# Reading an Antibody Interface on an ASCH Domain-Containing Protein

The surface we study is a strand, the turn that follows it, and the strand that comes back. It is rich in charge, with acidic residues gathered towards the turn and lysines spread along the returning strand, and a few aromatic side chains sit among them. The target is an ASCH domain-containing protein from Eubacteriales, and the sequence shown may be only one domain of it.

Target sequence: MITKDNFIETTMKRLKKLEEGQCIIIKTYKKDRSLTIERLKDEQVNVYEEGFENKVYKDIKENELKKLLKMLGRIEFPRSHSLWLQVTNQKEN

The binder is an antibody Fv, a heavy and a light variable domain. Its residues are numbered sequentially along each chain as shown, not by an antibody scheme.

Starting design: VH: QVQLVQSGGGVVQPRRSLRLSCAASGFTFSSYDMHWVRQAPGKGLEWVAVIKYDGSQKYYADSVKGRFTVSRDNSKNTLYLQMNSLRAEDTSVYYCARRGRVIITPEGVSGPFWTWGQGTLVTVSS VL: QPVLTQPPSASGSPGQRVTISCSGSSSNSGNYIPNWYQQLPGTAPKLLIYSNDERASGVPDRFSGSKSGTSASLAISGLQSEDEAVYYCAALDSSNALITVFGGGTKLTVL

Structure prediction before any mutation:
Amino acid sequence: MITKDNFIETTMKRLKKLEEGQCIIIKTYKKDRSLTIERLKDEQVNVYEEGFENKVYKDIKENELKKLLKMLGRIEFPRSHSLWLQVTNQKEN
Amino acid sequence: QVQLVQSGGGVVQPRRSLRLSCAASGFTFSSYDMHWVRQAPGKGLEWVAVIKYDGSQKYYADSVKGRFTVSRDNSKNTLYLQMNSLRAEDTSVYYCARRGRVIITPEGVSGPFWTWGQGTLVTVSS
Amino acid sequence: QPVLTQPPSASGSPGQRVTISCSGSSSNSGNYIPNWYQQLPGTAPKLLIYSNDERASGVPDRFSGSKSGTSASLAISGLQSEDEAVYYCAALDSSNALITVFGGGTKLTVL
């Protein structure tokens, strides 16, 4: 469990340790909405939004990710205080 | 697995009504906007209607506006299309479809339909 | 009103390369990124290409997509008899991104 106030900084710290193809998944307490950050090469990520909106933001530069996460936190976590954070190996064929 | 299973088609006379159903499984139905797309015999695909995940907004093609109503029951994972005042030109195979994620890239935006129902034939004839 | 224009037909012999065009403007952001669908006789459409040049799962790499300006292309190399189908481009409506606009479809014949 992490807080909404620190999820962006926690995400940025964990992202530095990920290998290409690994993901950070952030969910609401009820696990009904989520953001997934997929590590790409060249300091890029894909961000998957599953909740009130269903979007993917492709090839986001790591130095622009904080701004995107602030926006998505307001959209998907408007009343959240606590969030789940996990790291997974999601590999696609 | 993600699945859309359709029912409710058939042969009806002009000016009559018919309701199509599309049962969803394998995904959180209440999180996705749902669509209807039709195809007249020997013709191309025509987008018909969309309903937002929570039912808050609905949009229709001009060809069906005022006659068709899209609806959903999130407790039953089911999408509906109520077709009133049917005309011969409404004869089509009707597909329900789920858009995948809207994809935002530096080059622009795309919204593919990843999942389609099997199609339901509606024939409107005298 | 946005219109996506495709040639009504295309043809090629086995092993050849065929290109199907899709032209028009329907993007809300001023950019237009079509998706491509294959429809085999008697079946529902199947997604082939999305987000310009991304292949859907299970689609062979002989299918490819590209875009130049307001025109997009689907290319099929190494043409096979099972590629005989109708191909549709589709894009989000320029005024309402909840709405999809389909091209008229291109019937591909393998000679």

On the target, the covered strands contribute Tyr48, Glu50 and Asn54 to Lys58, the turn contributes Gly51 to Glu53, and Lys91 lies nearby in another loop. The binder meets them mostly through the third heavy-chain loop, CDR-H3. There, heavy Arg101 reaches Glu50 with a salt bridge and packs across the strands. Heavy Val102 and heavy Ile104 pair backbone to backbone with the target strand, heavy Ile103 lies against Val56 and Lys58, and heavy Thr105 rests on Lys58. From the light chain, Glu54 forms a salt bridge with target Lys58.

Every structure and every verdict on binding below is a model's estimate, not a laboratory measurement. Each variant is compared with the working design, the best found up to that point.

## 1. Phenylalanine at heavy 32 and heavy 103

This variant puts phenylalanine in place of Tyr32 in CDR-H1 and phenylalanine in place of Ile103 in CDR-H3, both heavy. Tyr32 packs on target Asn54, and Ile103 covers Val56 and Lys58.

If both changes go ahead, the working design is predicted to remain the better binder, so it stays as it was. The model settles on no reliable placement for the variant. Phenylalanine is greasy like isoleucine but larger and flat, so a poor fit at 103 is a plausible cause, though the pair was tested together.

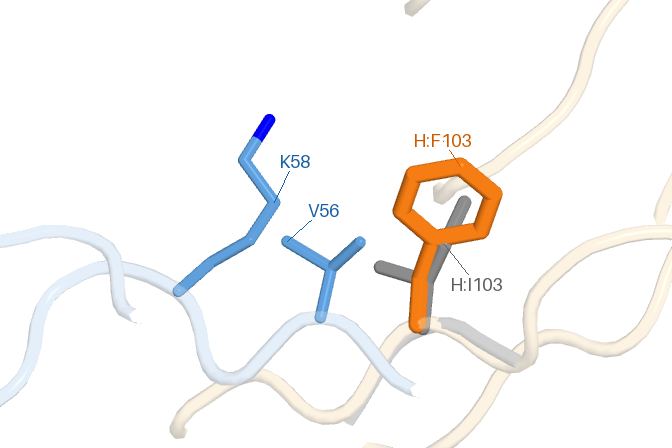
Heavy phenylalanine (orange) in place of Ile103 (gray), with target Val56 and Lys58 in blue. In every panel, a dashed line is a polar contact in that particular model; the discussion ignores those that don't recur across predictions.

## 2. Valine at heavy 32, arginine at heavy 103

The same two heavy positions change again: valine in place of Tyr32 and arginine in place of Ile103. The old contacts are those just described, with Asn54 for the tyrosine and Val56 and Lys58 for the isoleucine.

Valine and arginine together in the binder: likely a much poorer binder than the working design, which is kept. Again the predicted pose cannot be trusted. A likely contributor is charge, since arginine brings a positive group towards target Lys58, which is also positive.

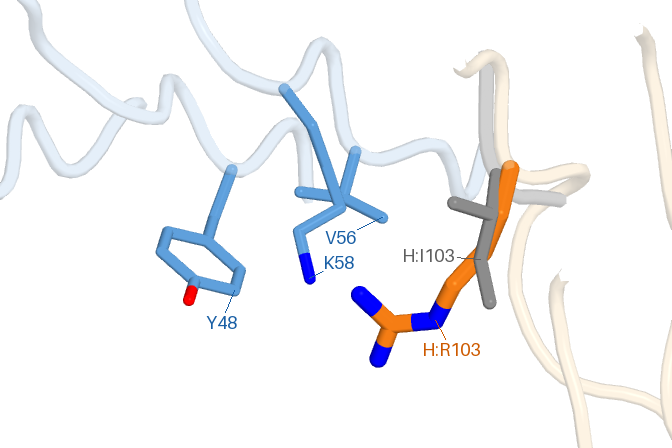
Heavy arginine in place of Ile103, laid onto the earlier design's pose, with target Tyr48, Val56 and Lys58.

## 3. Threonine at heavy 31 and light 31

Here threonine goes in place of heavy Ser31 in CDR-H1, and threonine in place of light Asn31 in CDR-L1. The serine's backbone hydrogen-bonds to target Asn54. The light-chain asparagine has no steady contact with the target.

Predicted binding with the two threonines improves, and both are carried forward. Yet neither new residue holds a steady contact, and heavy Tyr53 loses its packing on target Phe52. The contacts do not explain the gain.

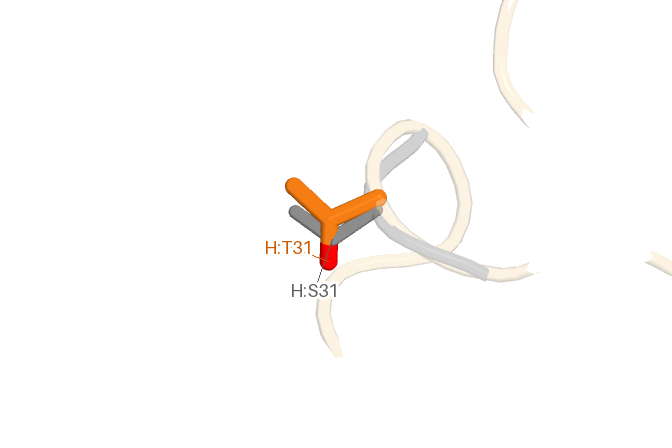
Heavy threonine in place of Ser31; no target residue is close enough to be drawn.

## 4. Isoleucine at heavy 101, tryptophan at heavy 104

Two CDR-H3 residues change: isoleucine in place of heavy Arg101 and tryptophan in place of heavy Ile104. Arg101 packs on Tyr48, Glu50, Asn54, Lys55 and Val56, and forms the salt bridge with Glu50. Ile104 packs on Lys55 and Tyr57 while its backbone pairs with Val56 and Lys58.

Carrying both changes, the binder is predicted to bind far worse than the working design, which is retained. No dependable pose emerges. Isoleucine has no charge to offer Glu50, which probably matters, but the bulky tryptophan may be just as much to blame.

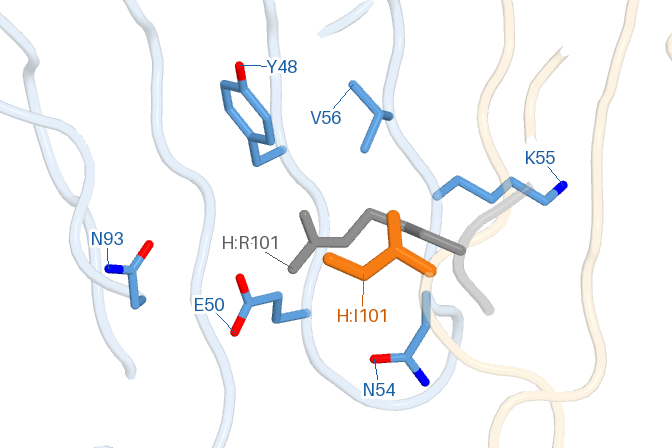
Heavy isoleucine in place of Arg101, with target Tyr48, Glu50, Asn54, Lys55, Val56 and Asn93.

## 5. Arginine at heavy 104, tyrosine at heavy 106

Arginine now goes in place of heavy Ile104, and tyrosine in place of heavy Pro106, slightly further along CDR-H3. The isoleucine has the packing and strand pairing already described. The proline packs on target Asp59.

If these changes go ahead, the working design is expected to be by far the better binder, and it stands unchanged. The variant's modelled position is unreliable. Arginine swaps a greasy side chain for a positive one beside target Lys55, a likely penalty, although the tyrosine's share is unknown.

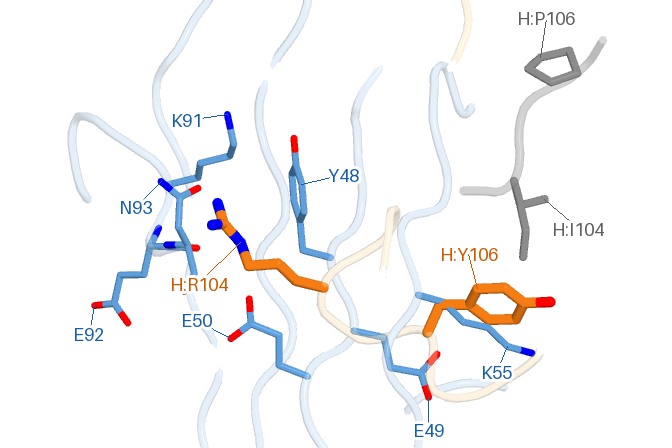
Heavy arginine in place of Ile104 and tyrosine in place of Pro106, laid onto the earlier design's pose, with target Tyr48, Glu49, Glu50, Lys55, Lys91, Glu92 and Asn93.

## 6. Asparagine at heavy 32, tryptophan at heavy 105

This variant has asparagine in place of heavy Tyr32 and tryptophan in place of heavy Thr105. In the working design Tyr32 now only grazes target Asn54, while Thr105 packs on Lys58.

Asparagine and tryptophan together in the binder: likely a far poorer binder than the working design, so neither is kept. The model gives no pose worth reading in detail. Tryptophan is much larger than threonine, and crowding near Lys58 is a reasonable suspicion.

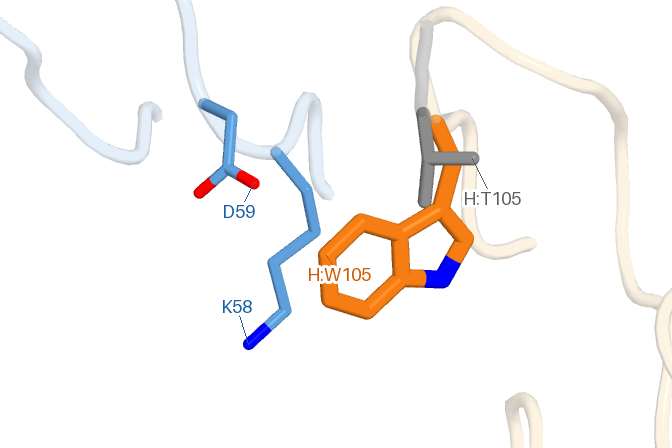
Heavy tryptophan in place of Thr105, with target Lys58 and Asp59.

## 7. Histidine at heavy 101, alanine at heavy 102

Neighbours in CDR-H3 change together: histidine in place of heavy Arg101 and alanine in place of heavy Val102. The arginine holds Glu50 and spreads over the strands. The valine joins Asn54 and Val56 through backbone hydrogen bonds.

Predicted binding with this pair worsens sharply, and the working design is kept. The interface is no longer confidently placed. Histidine is shorter than arginine and mostly uncharged at neutral pH, so a weaker hold on Glu50 is the likelier culprit, though alanine is not cleared.

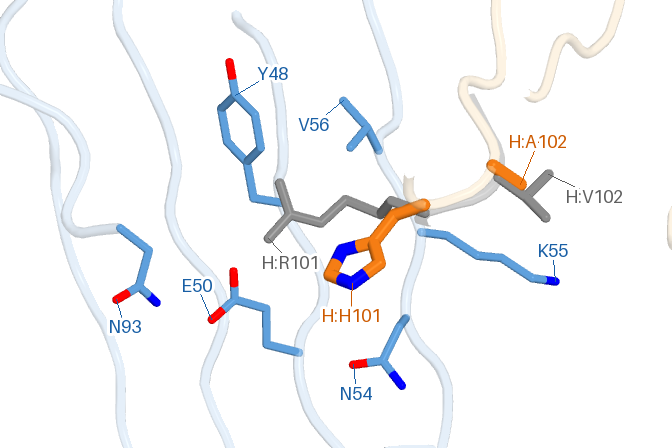
Heavy histidine in place of Arg101 and alanine in place of Val102, with target Tyr48, Glu50, Asn54, Lys55, Val56 and Asn93.

## 8. Valine at heavy 32, threonine at light 51

Valine returns in place of heavy Tyr32, this time with threonine in place of light Ser51 in CDR-L2. The tyrosine makes only slight contact with Asn54, and the serine has no steady contact.

Carrying these two changes, the binder is predicted to bind about as well as the working design, which therefore stays as it is. Neither new side chain touches the target steadily. Little contact was at stake, which fits the flat result. It also suggests that valine at 32 was not the main trouble when it was paired with arginine at 103.

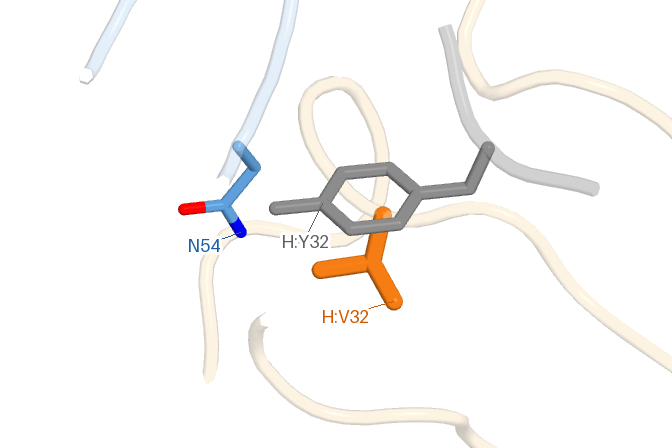
Heavy valine in place of Tyr32, with target Asn54.

## 9. Glutamate at heavy 103, serine at heavy 105

Glutamate goes in place of heavy Ile103 and serine in place of heavy Thr105. Ile103 packs on Val56 and Lys58, and Thr105 packs on Lys58 too.

If both go ahead, the working design is predicted to remain the better binder, and it is not altered. The loss comes despite new contacts: Glu103 forms a salt bridge with Lys58 and still packs on Val56, and heavy Arg101 hydrogen-bonds to the backbone of Asn93. Ser105, however, hardly meets Lys58. Perhaps the added charge does not repay the greasy surface given up.

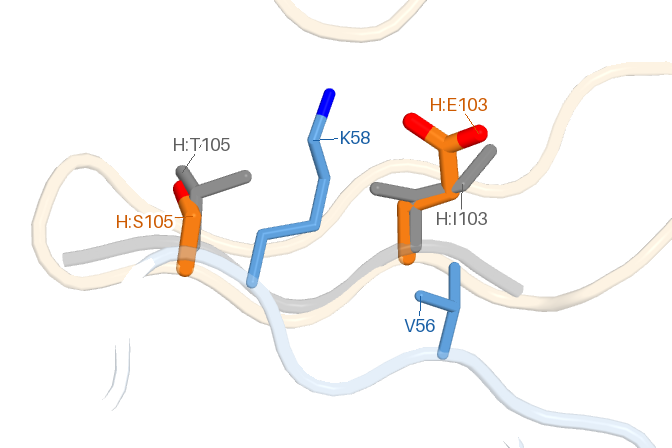
Heavy glutamate in place of Ile103 and serine in place of Thr105, with target Val56 and Lys58.

## 10. Arginine at heavy 52, lysine at heavy 53

Attention moves to CDR-H2, with arginine in place of heavy Lys52 and lysine in place of heavy Tyr53. In the working design, neither old residue has a steady contact with the target.

Arginine and lysine together in the binder: likely a better binder than the working design, and both are carried forward. Arg52 now forms a salt bridge with target Glu53, and the Lys53 side chain hydrogen-bonds to the backbone of Gly51 and Phe52. Positive side chains suit this acidic turn, which probably helps.

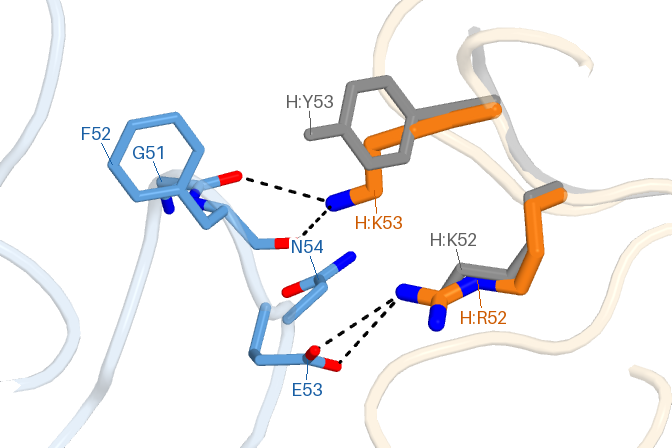
Heavy arginine in place of Lys52 and lysine in place of Tyr53, with target Gly51, Phe52, Glu53 and Asn54.

## 11. Lysine at heavy 52 and heavy 101

Both changes swap one positive residue for another: lysine in place of heavy Arg52 and lysine in place of heavy Arg101. The arginines hold Glu53 and Glu50 respectively, and Arg101 also packs on Tyr48 and the neighbouring strand.

Predicted binding with the two lysines worsens, so the arginines stay. Lys101 keeps its salt bridge with Glu50 but loses Tyr48. Lys52 loses Glu53, which heavy Lys53 picks up while giving up the Gly51 backbone, and heavy Ile104 no longer packs on Lys55. Charge alone seems not to be enough; arginine's larger head group may cover more.

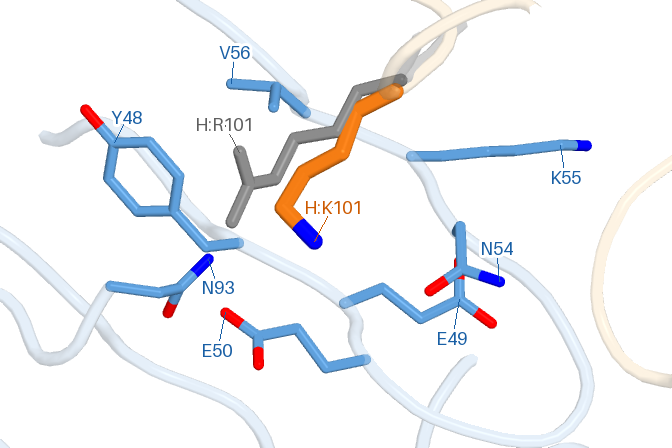
Heavy lysine in place of Arg101, with target Tyr48, Glu49, Glu50, Asn54, Lys55, Val56 and Asn93.

## 12. Aspartate at heavy 32, leucine at heavy 106

Aspartate goes in place of heavy Tyr32 and leucine in place of heavy Pro106. The tyrosine brushes Asn54, and the proline packs on Asp59.

Carrying both, the binder is predicted to bind far better than the working design, and the pair is carried forward. The contacts offer no explanation. Asp32 meets Asn54 as lightly as tyrosine did, Leu106 has no steady contact, and heavy Lys53 loses its hydrogen bond to the backbone of Gly51.

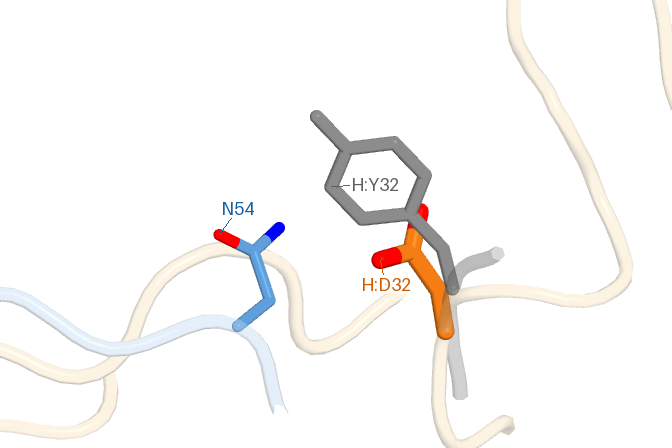
Heavy aspartate in place of Tyr32, with target Asn54.

## 13. Valine at heavy 32, leucine at heavy 104

This variant has valine in place of heavy Asp32 and leucine in place of heavy Ile104. The aspartate lightly touches Asn54. The isoleucine packs on Lys55 and Tyr57, with its backbone paired to Val56 and Lys58.

If the pair goes ahead, the working design is expected to be much the better binder, and it is kept. The predicted complex is too uncertain to interpret. Leucine is as greasy as isoleucine but differently branched, so shape may matter at 104; losing the aspartate may matter as well.

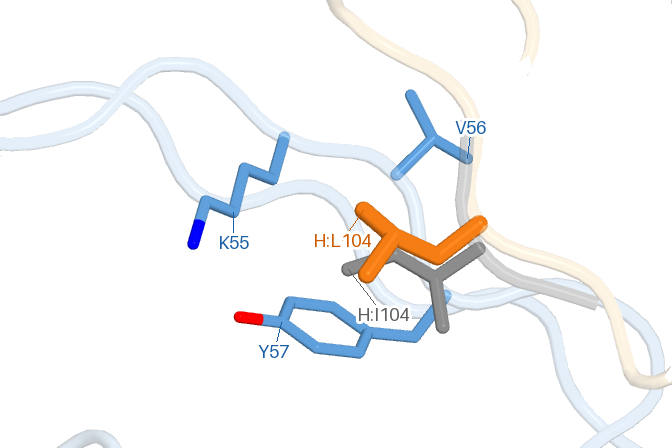
Heavy leucine in place of Ile104, with target Lys55, Val56 and Tyr57.

## 14. Glutamine at heavy 52, arginine at heavy 105

Glutamine goes in place of heavy Arg52 and arginine in place of heavy Thr105. Arg52 has its salt bridge with Glu53, and Thr105 packs on Lys58.

Glutamine and arginine together in the binder: likely a far poorer binder than the working design, which stays unchanged. No convincing pose is found. Both changes look unfavourable on charge: glutamine cannot form a salt bridge with Glu53, and arginine adds a positive group near Lys58.

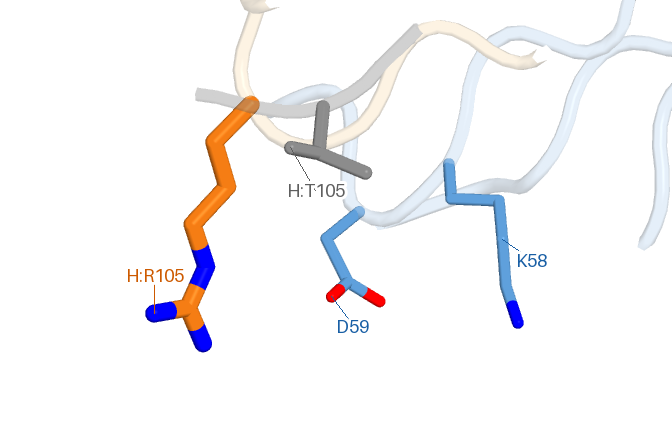
Heavy arginine in place of Thr105, with target Lys58 and Asp59.

## 15. Histidine at heavy 52, isoleucine at heavy 53

Both CDR-H2 positions change: histidine in place of heavy Arg52 and isoleucine in place of heavy Lys53. The arginine holds Glu53, while the lysine packs on Phe52 and hydrogen-bonds to its backbone.

Predicted binding with this pair worsens, and neither change is kept. His52 only skims Phe52 and Glu53. Ile53 still packs on Phe52 but has no side-chain hydrogen bond to offer. Lost polar contacts at the turn are the likely reason.

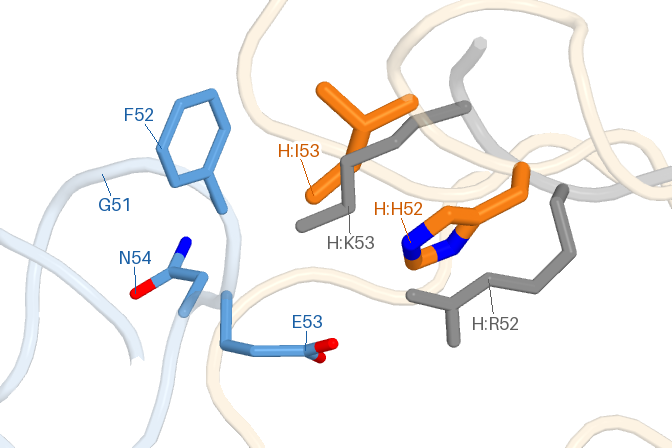
Heavy histidine in place of Arg52 and isoleucine in place of Lys53, with target Gly51, Phe52, Glu53 and Asn54.

## The design that results

The overall best is the working design reached with Asp32 and Leu106. It also carries heavy Thr31, Arg52 and Lys53, and light Thr31. It is predicted to bind far better than the starting design, with a confidently modelled interface.

Final design: VH: QVQLVQSGGGVVQPRRSLRLSCAASGFTFSTDDMHWVRQAPGKGLEWVAVIRKDGSQKYYADSVKGRFTVSRDNSKNTLYLQMNSLRAEDTSVYYCARRGRVIITLEGVSGPFWTWGQGTLVTVSS VL: QPVLTQPPSASGSPGQRVTISCSGSSSNSGTYIPNWYQQLPGTAPKLLIYSNDERASGVPDRFSGSKSGTSASLAISGLQSEDEAVYYCAALDSSNALITVFGGGTKLTVL

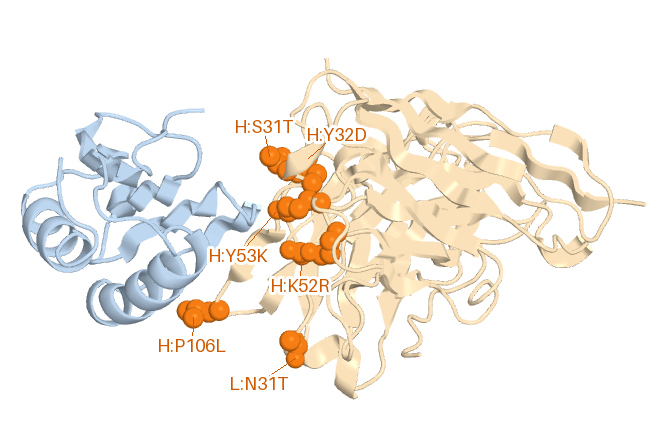
The whole final complex, target pale blue and binder pale orange, with the side chains that differ from the start as orange spheres.

## What this target wants from a binder

The predictions favor a CDR-H3 that lies along the target strand and keeps its own character. At heavy 101 they favor arginine, which reaches Glu50 and packs widely; isoleucine, histidine and lysine all came in losing pairs. At 102, valine pairs through its backbone, and its only replacement, alanine, was tested alongside a change at 101. At 103 and 104, isoleucine is favored. Larger, charged or reshaped side chains there always accompanied a loss, even when glutamate gained a salt bridge. At 105, a small threonine on Lys58 is favored over serine, tryptophan or arginine, again judged only in pairs.

At the acidic turn, the predictions favor positive side chains from CDR-H2: arginine at 52 for Glu53, and lysine at 53 for the backbone and face of Phe52. Light Glu54, never varied, offers a matching negative charge to Lys58.

The things to avoid follow from this: extra positive charge near Lys55 and Lys58, bulk in CDR-H3 where it meets the strand, and the loss of positive charge facing Glu50 and Glu53. Some gains remain unexplained. Aspartate at 32 and leucine at 106 arrived together, as did the two threonines, so the predictions support each pair without showing which member matters.